Designing a nanobody against a STAS domain protein

The target is a STAS domain-containing protein from Gammaproteobacteria. Its site combines largely hydrophobic helical surfaces with neighbouring loops and a few polar and charged residues.

Target sequence: MSGARIVKRQQDELRVEGDLVFETVGPLLSEGVSLFGGGSRITIDLAGVGAIDSAGVALLLEWLSRARERGCSIAFRDVPDALWRIARLSNLDSLLPVAD

Starting nanobody sequence: QVQLQESGGGLVEAGGSLRLSCLGSGLASDFLAVGWFRQAPGKEREFVASILLRVGYTNYADSVKGRFTISRDNAKNTVYLQMSSLKPEDTAVYYCAGLRRTGEVVWGQGTQVTVSS

Modelled complex:
């Protein structure tokens, strides 16, 4: 089973690596949220993400919700084409903030 | 302690239909997603379908797309898998699994589906 992990690159930048699927996303949920500080802006780099299923989409949406609760702004960079396809099919593409 | 309970399995002729149910306390409020998985004898458990509970987005394995429909009834804390045009190769134990908001994944005990030719 391939793992997934979060790598802290800089104070306001995280990178996600590995597959974002049912088997891998659970630990990442709370780990990512623990890094969301009030008043901060965090870029989440997805260039290292492999396979993605609905649990992967659920993770990203939950991170957005939890960041909002904490007054933290998050945005995604290098969103994989597979994730965009899932987001467009579910009309969620407008909900995924993209970093410049 | 939250548990998921499947029901609705059974024996059905090829071409027939069944509806599976996945019931869990707090399923509508405390879960981010629910998935159906299946395991045939001697094989690894495989993904069948999933639903994102907040927005209703659904995803299906290619082998069941067009034949199976996942849905939810939040008032009943239940997720359904409607199976139609069943084939003998759909024979398996079907499990539901839920991703909780805490990150915990909860599995049901499984329900047998047998499709006879």
């Amino acid at each position: 089973m391939s793992g997934a992990r979060i790598v802290k690159r800089q104070q306001d930048e995280l990178r996600v690596e590995g597959d974002l699927v049912f088997e891998t996303v659970g630990p990442l949920l709370s780990e990512g949220v623990s890094l969301f500080g009030g008043g901060s802006r965090i870029t989440i780099d997805l260039a290292g993400v492999g396979a993605i299923d609905s649990a992967g989409v659920a993770l990203l949406l939950e991170w957005l919700s939890r960041a909002r609760e904490r007054g933290c702004s998050i945005a995604f960079r290098d969103v994989p084409d597979a994730l965009w396809r899932i987001a467009r099919l579910s009309n969620l593409d407008s909900l995924l903030p993209v970093a410049d | 302690q939250v548990q998921l309970q499947e029901s609705g399995g059974g024996l059905v002729e090829a071409g027939g239909s069944l509806r599976l149910s996945c019931l869990g306390s707090g399923l509508a409020s405390d879960f981010l997603a629910v998935g159906w998985f299946r395991q045939a004898p001697g094989k690894e458990r495989e993904f069948v379908a999933s639903i994102l509970l907040r927005v209703g987005y659904t995803n299906y394995a290619d082998s069941v797309k067009g034949r199976f429909t996942i849905s939810r009834d939040n008032a009943k804390n239940t997720v359904y898998l409607q199976m139609s045009s069943l084939k003998p190769e759909d024979t398996a134990v079907y499990y539901c699994a839920g991703l909780r908001r805490t990150g915990e994944v909860v599995w049901g005990q499984g329900t047998q589906v047998t499709v006879s030719s």

All structures and binding outcomes here are computed predictions, not measurements. Numbering runs sequentially along each chain, without an antibody scheme.

At the start, the binder's A33 (CDR1) and F37 (framework) lie against target F22. CDR2 hydrogen-bonds to target S54 and covers nearby hydrophobic residues, while CDR3 meets target V25 and E62.

1. What do V34→M in CDR1 and V105→N in CDR3 do together? Predicted affinity is higher, and this variant becomes the current lead. Both valines only graze target F22, as does M34, but N105 hydrogen-bonds to its backbone. CDR2 also gains contacts with target D53 and S54, although binder L52 loses its packing on S54. The new amide plausibly helps by satisfying a polar loop atom, but the trial does not separate the substitutions.

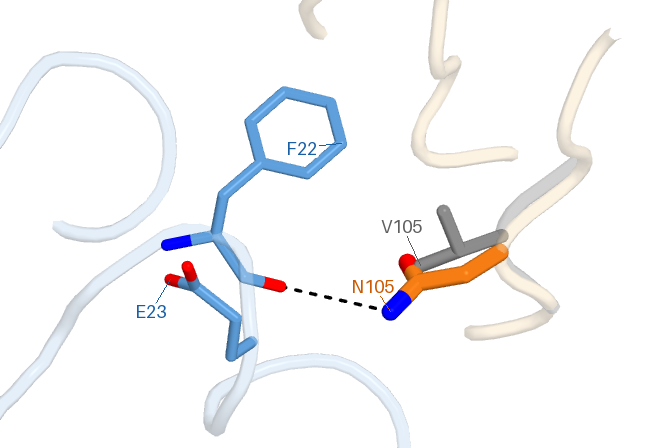
V105→N beside target F22 and E23, with the old side chain gray, the new one orange and target residues blue. Only one of the repeated predictions is pictured each time, with dashes for its possible hydrogen bonds; some don't hold up in repeat predictions, and the text doesn't count them.

2. How does CDR1 respond to A33→P with M34→V? The modelled interaction gets weaker, so neither is kept. Proline retains alanine's contacts with target F22 and A55 and adds A58, while position 34 stays marginal. Elsewhere, binder Y57 loses its backbone hydrogen bond to target S54, and packing on target D53 and F22 diminishes. The rigid ring may shift how the neighbouring loops sit.

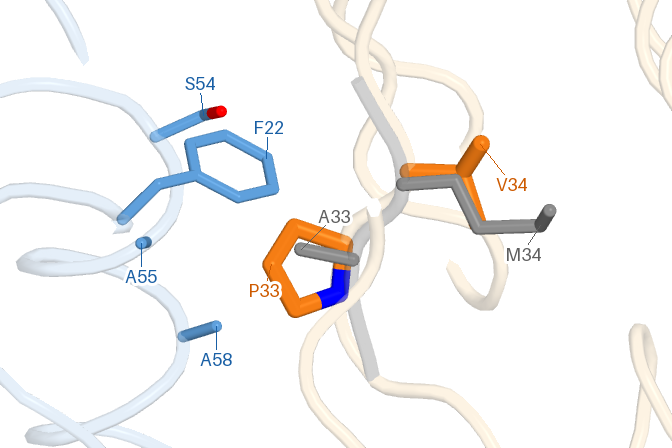
A33→P and M34→V near target F22, S54, A55 and A58.

3. What follows from S50→W in CDR2? It is predicted to be severely damaging and is dropped. The small serine fits against target F22 and hydrogen-bonds to target S54. With tryptophan, no reliable binding arrangement emerges, probably because the bulky ring lacks room and cannot replace the hydroxyl.

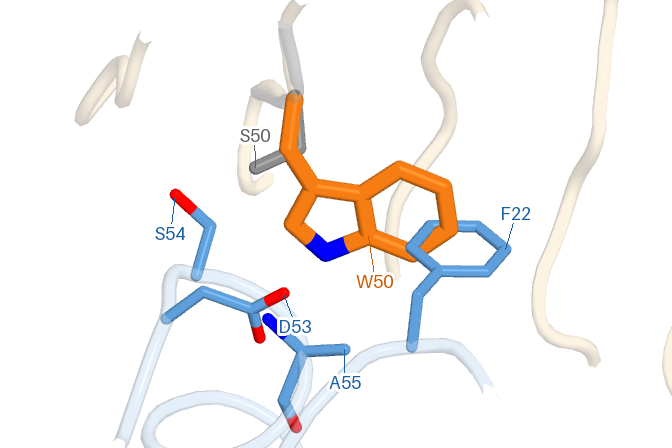
S50→W, overlaid on the earlier pose, with target F22, D53, S54 and A55.

4. What about L32→H in CDR1 with S50→H and N59→K in CDR2? Predicted affinity is far lower, and the current lead stands. In that lead, L32 touches target E62, S50 bonds to target S54, and N59 rests on target D53. The variant cannot be placed with confidence. Crowding at position 50 would agree with trial 3, although either other substitution could contribute.

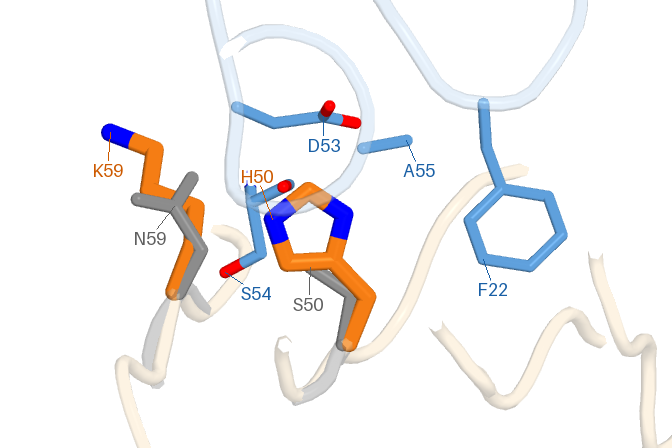
S50→H and N59→K, overlaid on the earlier pose, with target F22, D53 and S54.

5. How do R101→S and N105→D in CDR3 fare? The modelled interaction gets much weaker, and both are discarded. R101 makes a salt bridge with target E62 and a backbone hydrogen bond to target R66, while N105 bonds to the backbone of target F22. The variant has no dependable pose, but chemistry suggests two costs: serine has no positive charge, and aspartate cannot donate a side-chain hydrogen bond.

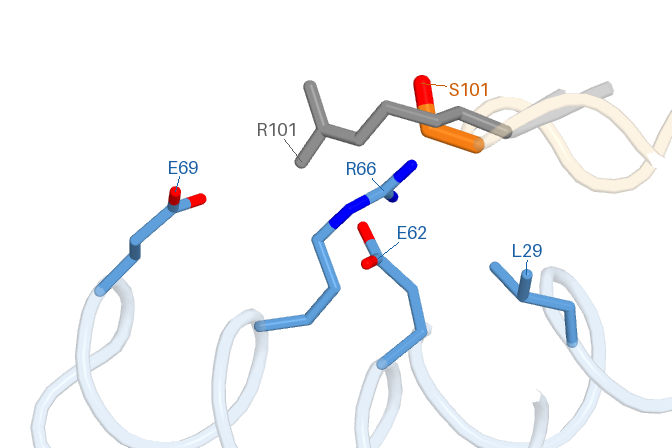
R101→S near target L29, E62, R66 and E69.

6. What happens with V55→Y and N59→T in CDR2? The pair is predicted to be advantageous and joins the current lead. Valine touches target S90 and L92, whereas the longer tyrosine spans target L61 and L92. T59 keeps the contact with target D53 and adds a hydrogen bond to target S54, whose backbone also gains one from binder S50. Better leucine coverage and extra polar bonding may both contribute.

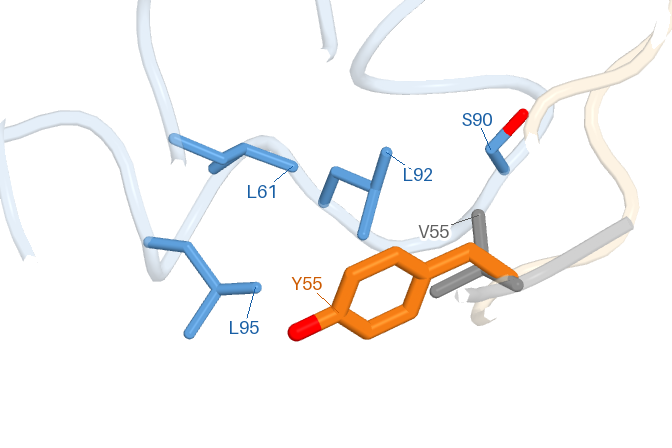
V55→Y among target L61, S90, L92 and L95.

7. What does N105→P do alone? Predicted affinity is lower, so asparagine stays. Its hydrogen bond to the backbone of target F22 disappears, and proline makes no lasting contact instead. This supports a role for that bond, though proline may also distort CDR3.

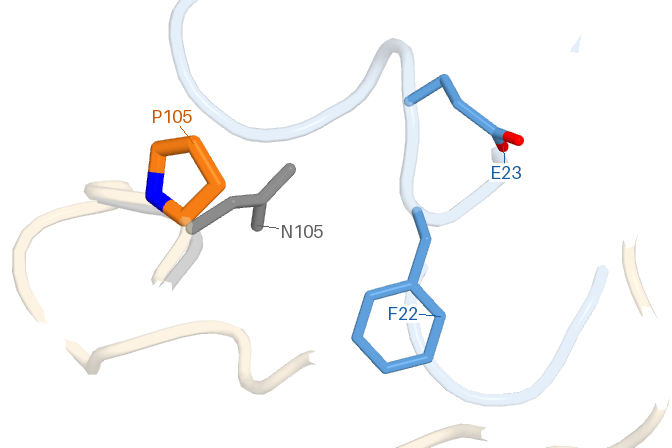
N105→P beside target F22 and E23.

8. How does CDR2 take L52→D with Y55→F? The pair is predicted to be tolerated, with little net change, and the current lead is retained. Leucine sits against target V57 and A58, while aspartate only brushes target S54 and A58. Phenylalanine keeps target L61 and L92 and adds I86 and S90. Its broader packing might offset the loss at position 52, and the tyrosine hydroxyl appears dispensable.

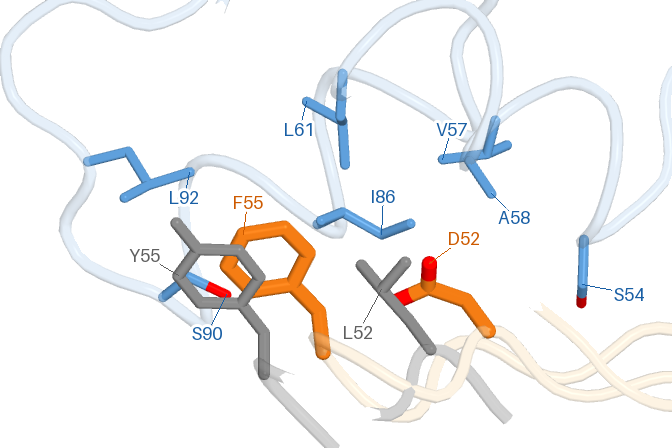
L52→D and Y55→F with target V57, A58, L61, I86 and L92.

9. What if Y55→V and N105→V restore two starting residues? The modelled interaction gets weaker, and neither is adopted. V55 loses target L61 and scarcely reaches target L92, while V105 gives up the hydrogen bond to target F22. Either loss could explain the outcome.

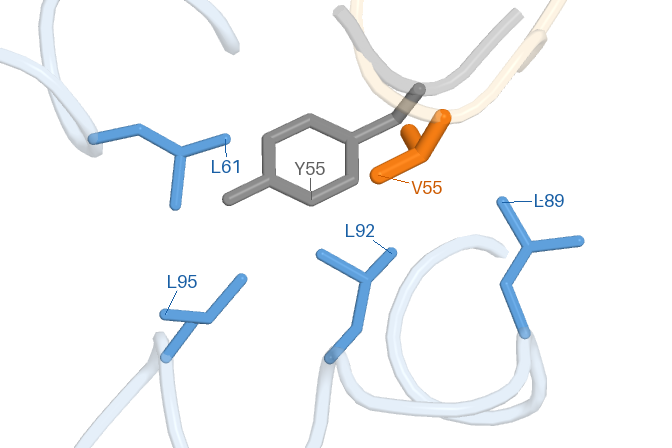
Y55→V near target L61, L89, L92 and L95.

10. What comes of L52→Y in CDR2 with A97→I and L99→F in CDR3? Predicted affinity is higher, making this the current lead. I97 packs against target F22, which alanine hardly reaches. F99 keeps target F22, V25 and A55 and extends to A58. Y52 exchanges target V57 for L61, and the backbones of binder residues 51 and 52 now bond to target S54, while T59 stops doing so. Fuller hydrophobic coverage is a likely benefit, but this trial cannot apportion credit.

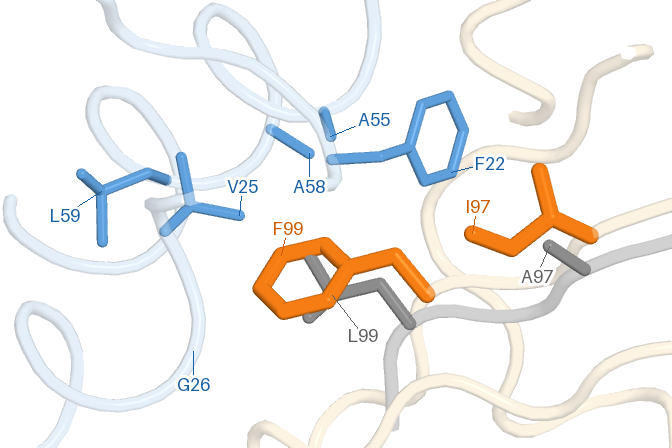
A97→I and L99→F with target F22, V25, A55 and A58.

11. And if Y52→L reverses one of those substitutions? The modelled interaction gets stronger, and leucine is carried forward. It keeps the backbone bond to target S54 and the contact with A58, and meets target V57 and L92 in place of L61. A branched aliphatic chain seems to fit here better than a ring. The previous gain therefore probably comes from I97, F99 or both.

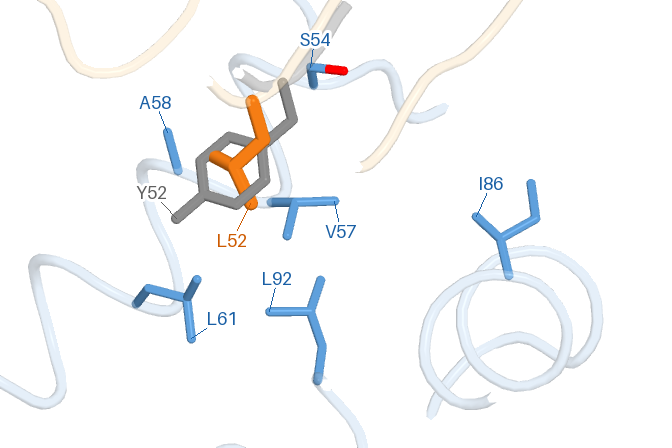
Y52→L among target S54, V57, A58, L61 and L92.

12. What is the effect of Y57→A in CDR2? Predicted affinity is about the same, and the current lead keeps tyrosine. Packing against target S54, V57, I86 and L92 goes, as does binder L52's backbone bond to S54. Alanine still bonds to target S54 through its backbone and adds a bond to target S90. The ring may matter less than it appears, though the contacts do not fully explain this.

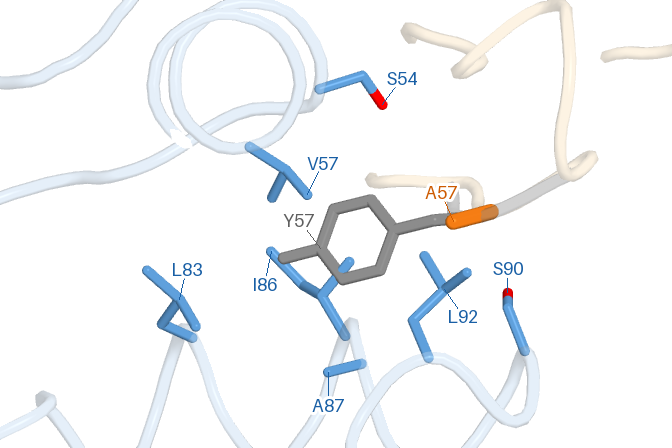
Y57→A with target S54, V57, I86, S90 and L92.

13. Where do T59→N in CDR2 and G103→S in CDR3 take the design? They are predicted to be strongly damaging and are left out. Threonine packs against target D53, whereas asparagine only skims target I52, D53 and S54. Serine loses glycine's faint contacts with target G26 and L29. CDR1 packing and a backbone bond from binder S50 also go. Since earlier leads accommodate N59, lost glycine flexibility is a possible cause, but it is not isolated.

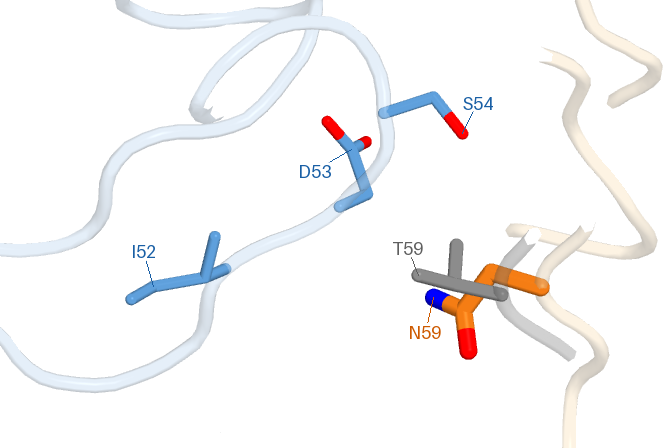
T59→N beside target I52, D53 and S54.

14. How do A33→L, L52→F and G103→P, one in each CDR, combine? Predicted affinity is far lower, leaving the current lead unchanged. A33 nestles against target F22, S54 and A55, L52 covers target V57, A58 and L92, and G103 lies at the interface's edge. The variant yields no trustworthy pose. Crowding at 33, a ring at 52 or a stiffened CDR3 could each be responsible.

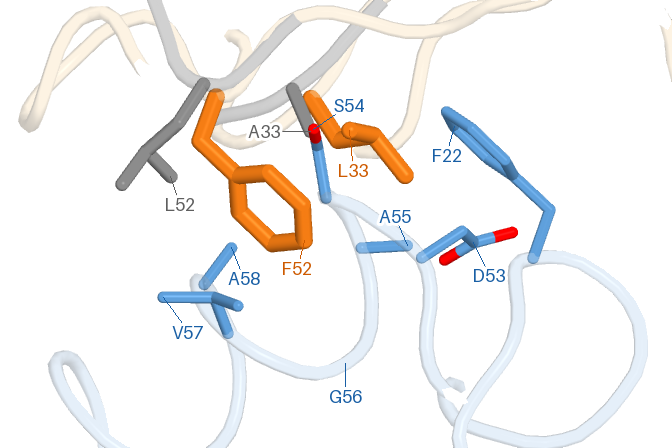
A33→L and L52→F, overlaid on the earlier pose, with target F22, S54, A55 and A58.

15. What results from Y55→V with I97→A? The modelled interaction gets much weaker, so the larger residues remain. Tyrosine covers target L61, L92 and L95, while valine only grazes target S90 and L92. Alanine largely gives up isoleucine's contact with target F22, and binder S50 loses a backbone bond to target S54. Shortening both side chains probably leaves two hydrophobic patches underfilled.

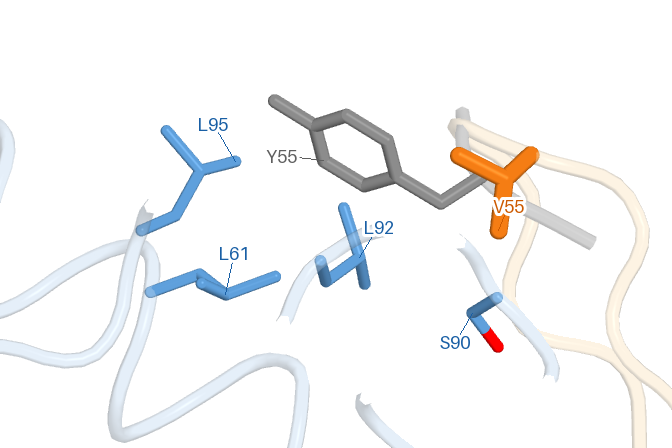
Y55→V near target L61, S90, L92 and L95.

16. What about A33→R in CDR1 with Y57→F and T59→S in CDR2? The combination is predicted to be highly damaging and is not kept. No convincing complex emerges to show what becomes of the packing by A33 on target F22, Y57 on target I86, or T59 on target D53. Because position 57 tolerates even alanine, a long, charged arginine in the tight space at 33 is a likelier cause, though unproven.

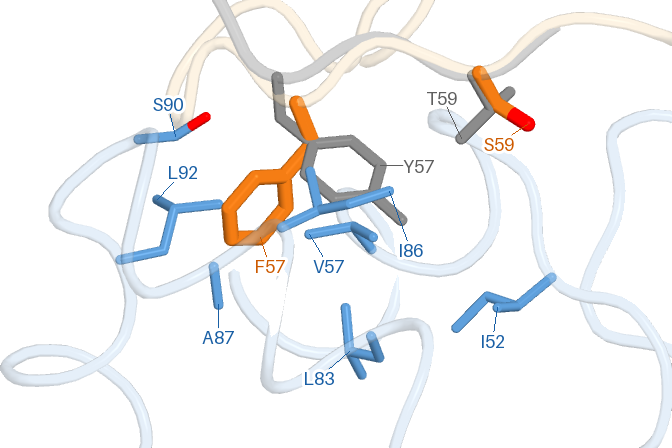
Y57→F and T59→S, overlaid on the earlier pose, with target I52, V57, I86 and L92.

The best design overall comes from trial 11, with predicted affinity far higher than at the start. It carries V34→M, V55→Y, N59→T, A97→I, L99→F and V105→N.

Final sequence: QVQLQESGGGLVEAGGSLRLSCLGSGLASDFLAMGWFRQAPGKEREFVASILLRYGYTTYADSVKGRFTISRDNAKNTVYLQMSSLKPEDTAVYYCIGFRRTGENVWGQGTQVTVSS

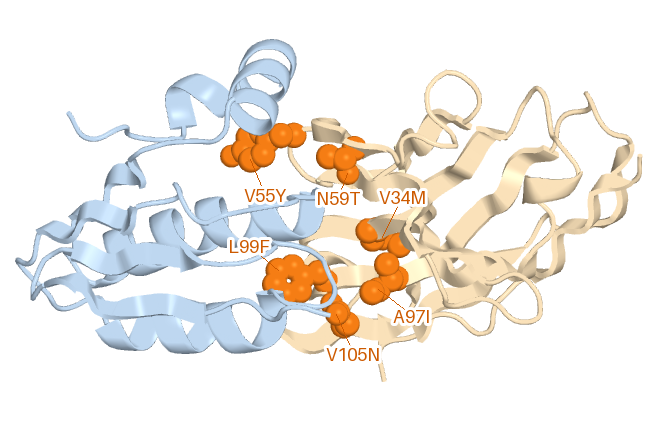
The final complex, with the target pale blue, the binder pale orange and side chains that differ from the start as orange spheres.

The predictions favor a binder that fills two hydrophobic patches. Around target F22 and V25, that means substantial nonpolar side chains such as binder F37, I97 and F99. Across target V57, L61 and L92, it means leucine at binder position 52 and an aromatic ring at 55, while the ring at binder position 57 appears optional.

The favored designs also keep their polar anchors: S50 and the CDR2 backbone bond to target S54, N105 bonds to the backbone of target F22, and R101 pairs with target E62. The predictions argue against bulk at binder position 50 and proline at 105. With less certainty, because those substitutions come in groups, they also discourage enlarging A33, replacing G103, removing the charge at 101, or shrinking 55 and 97 together.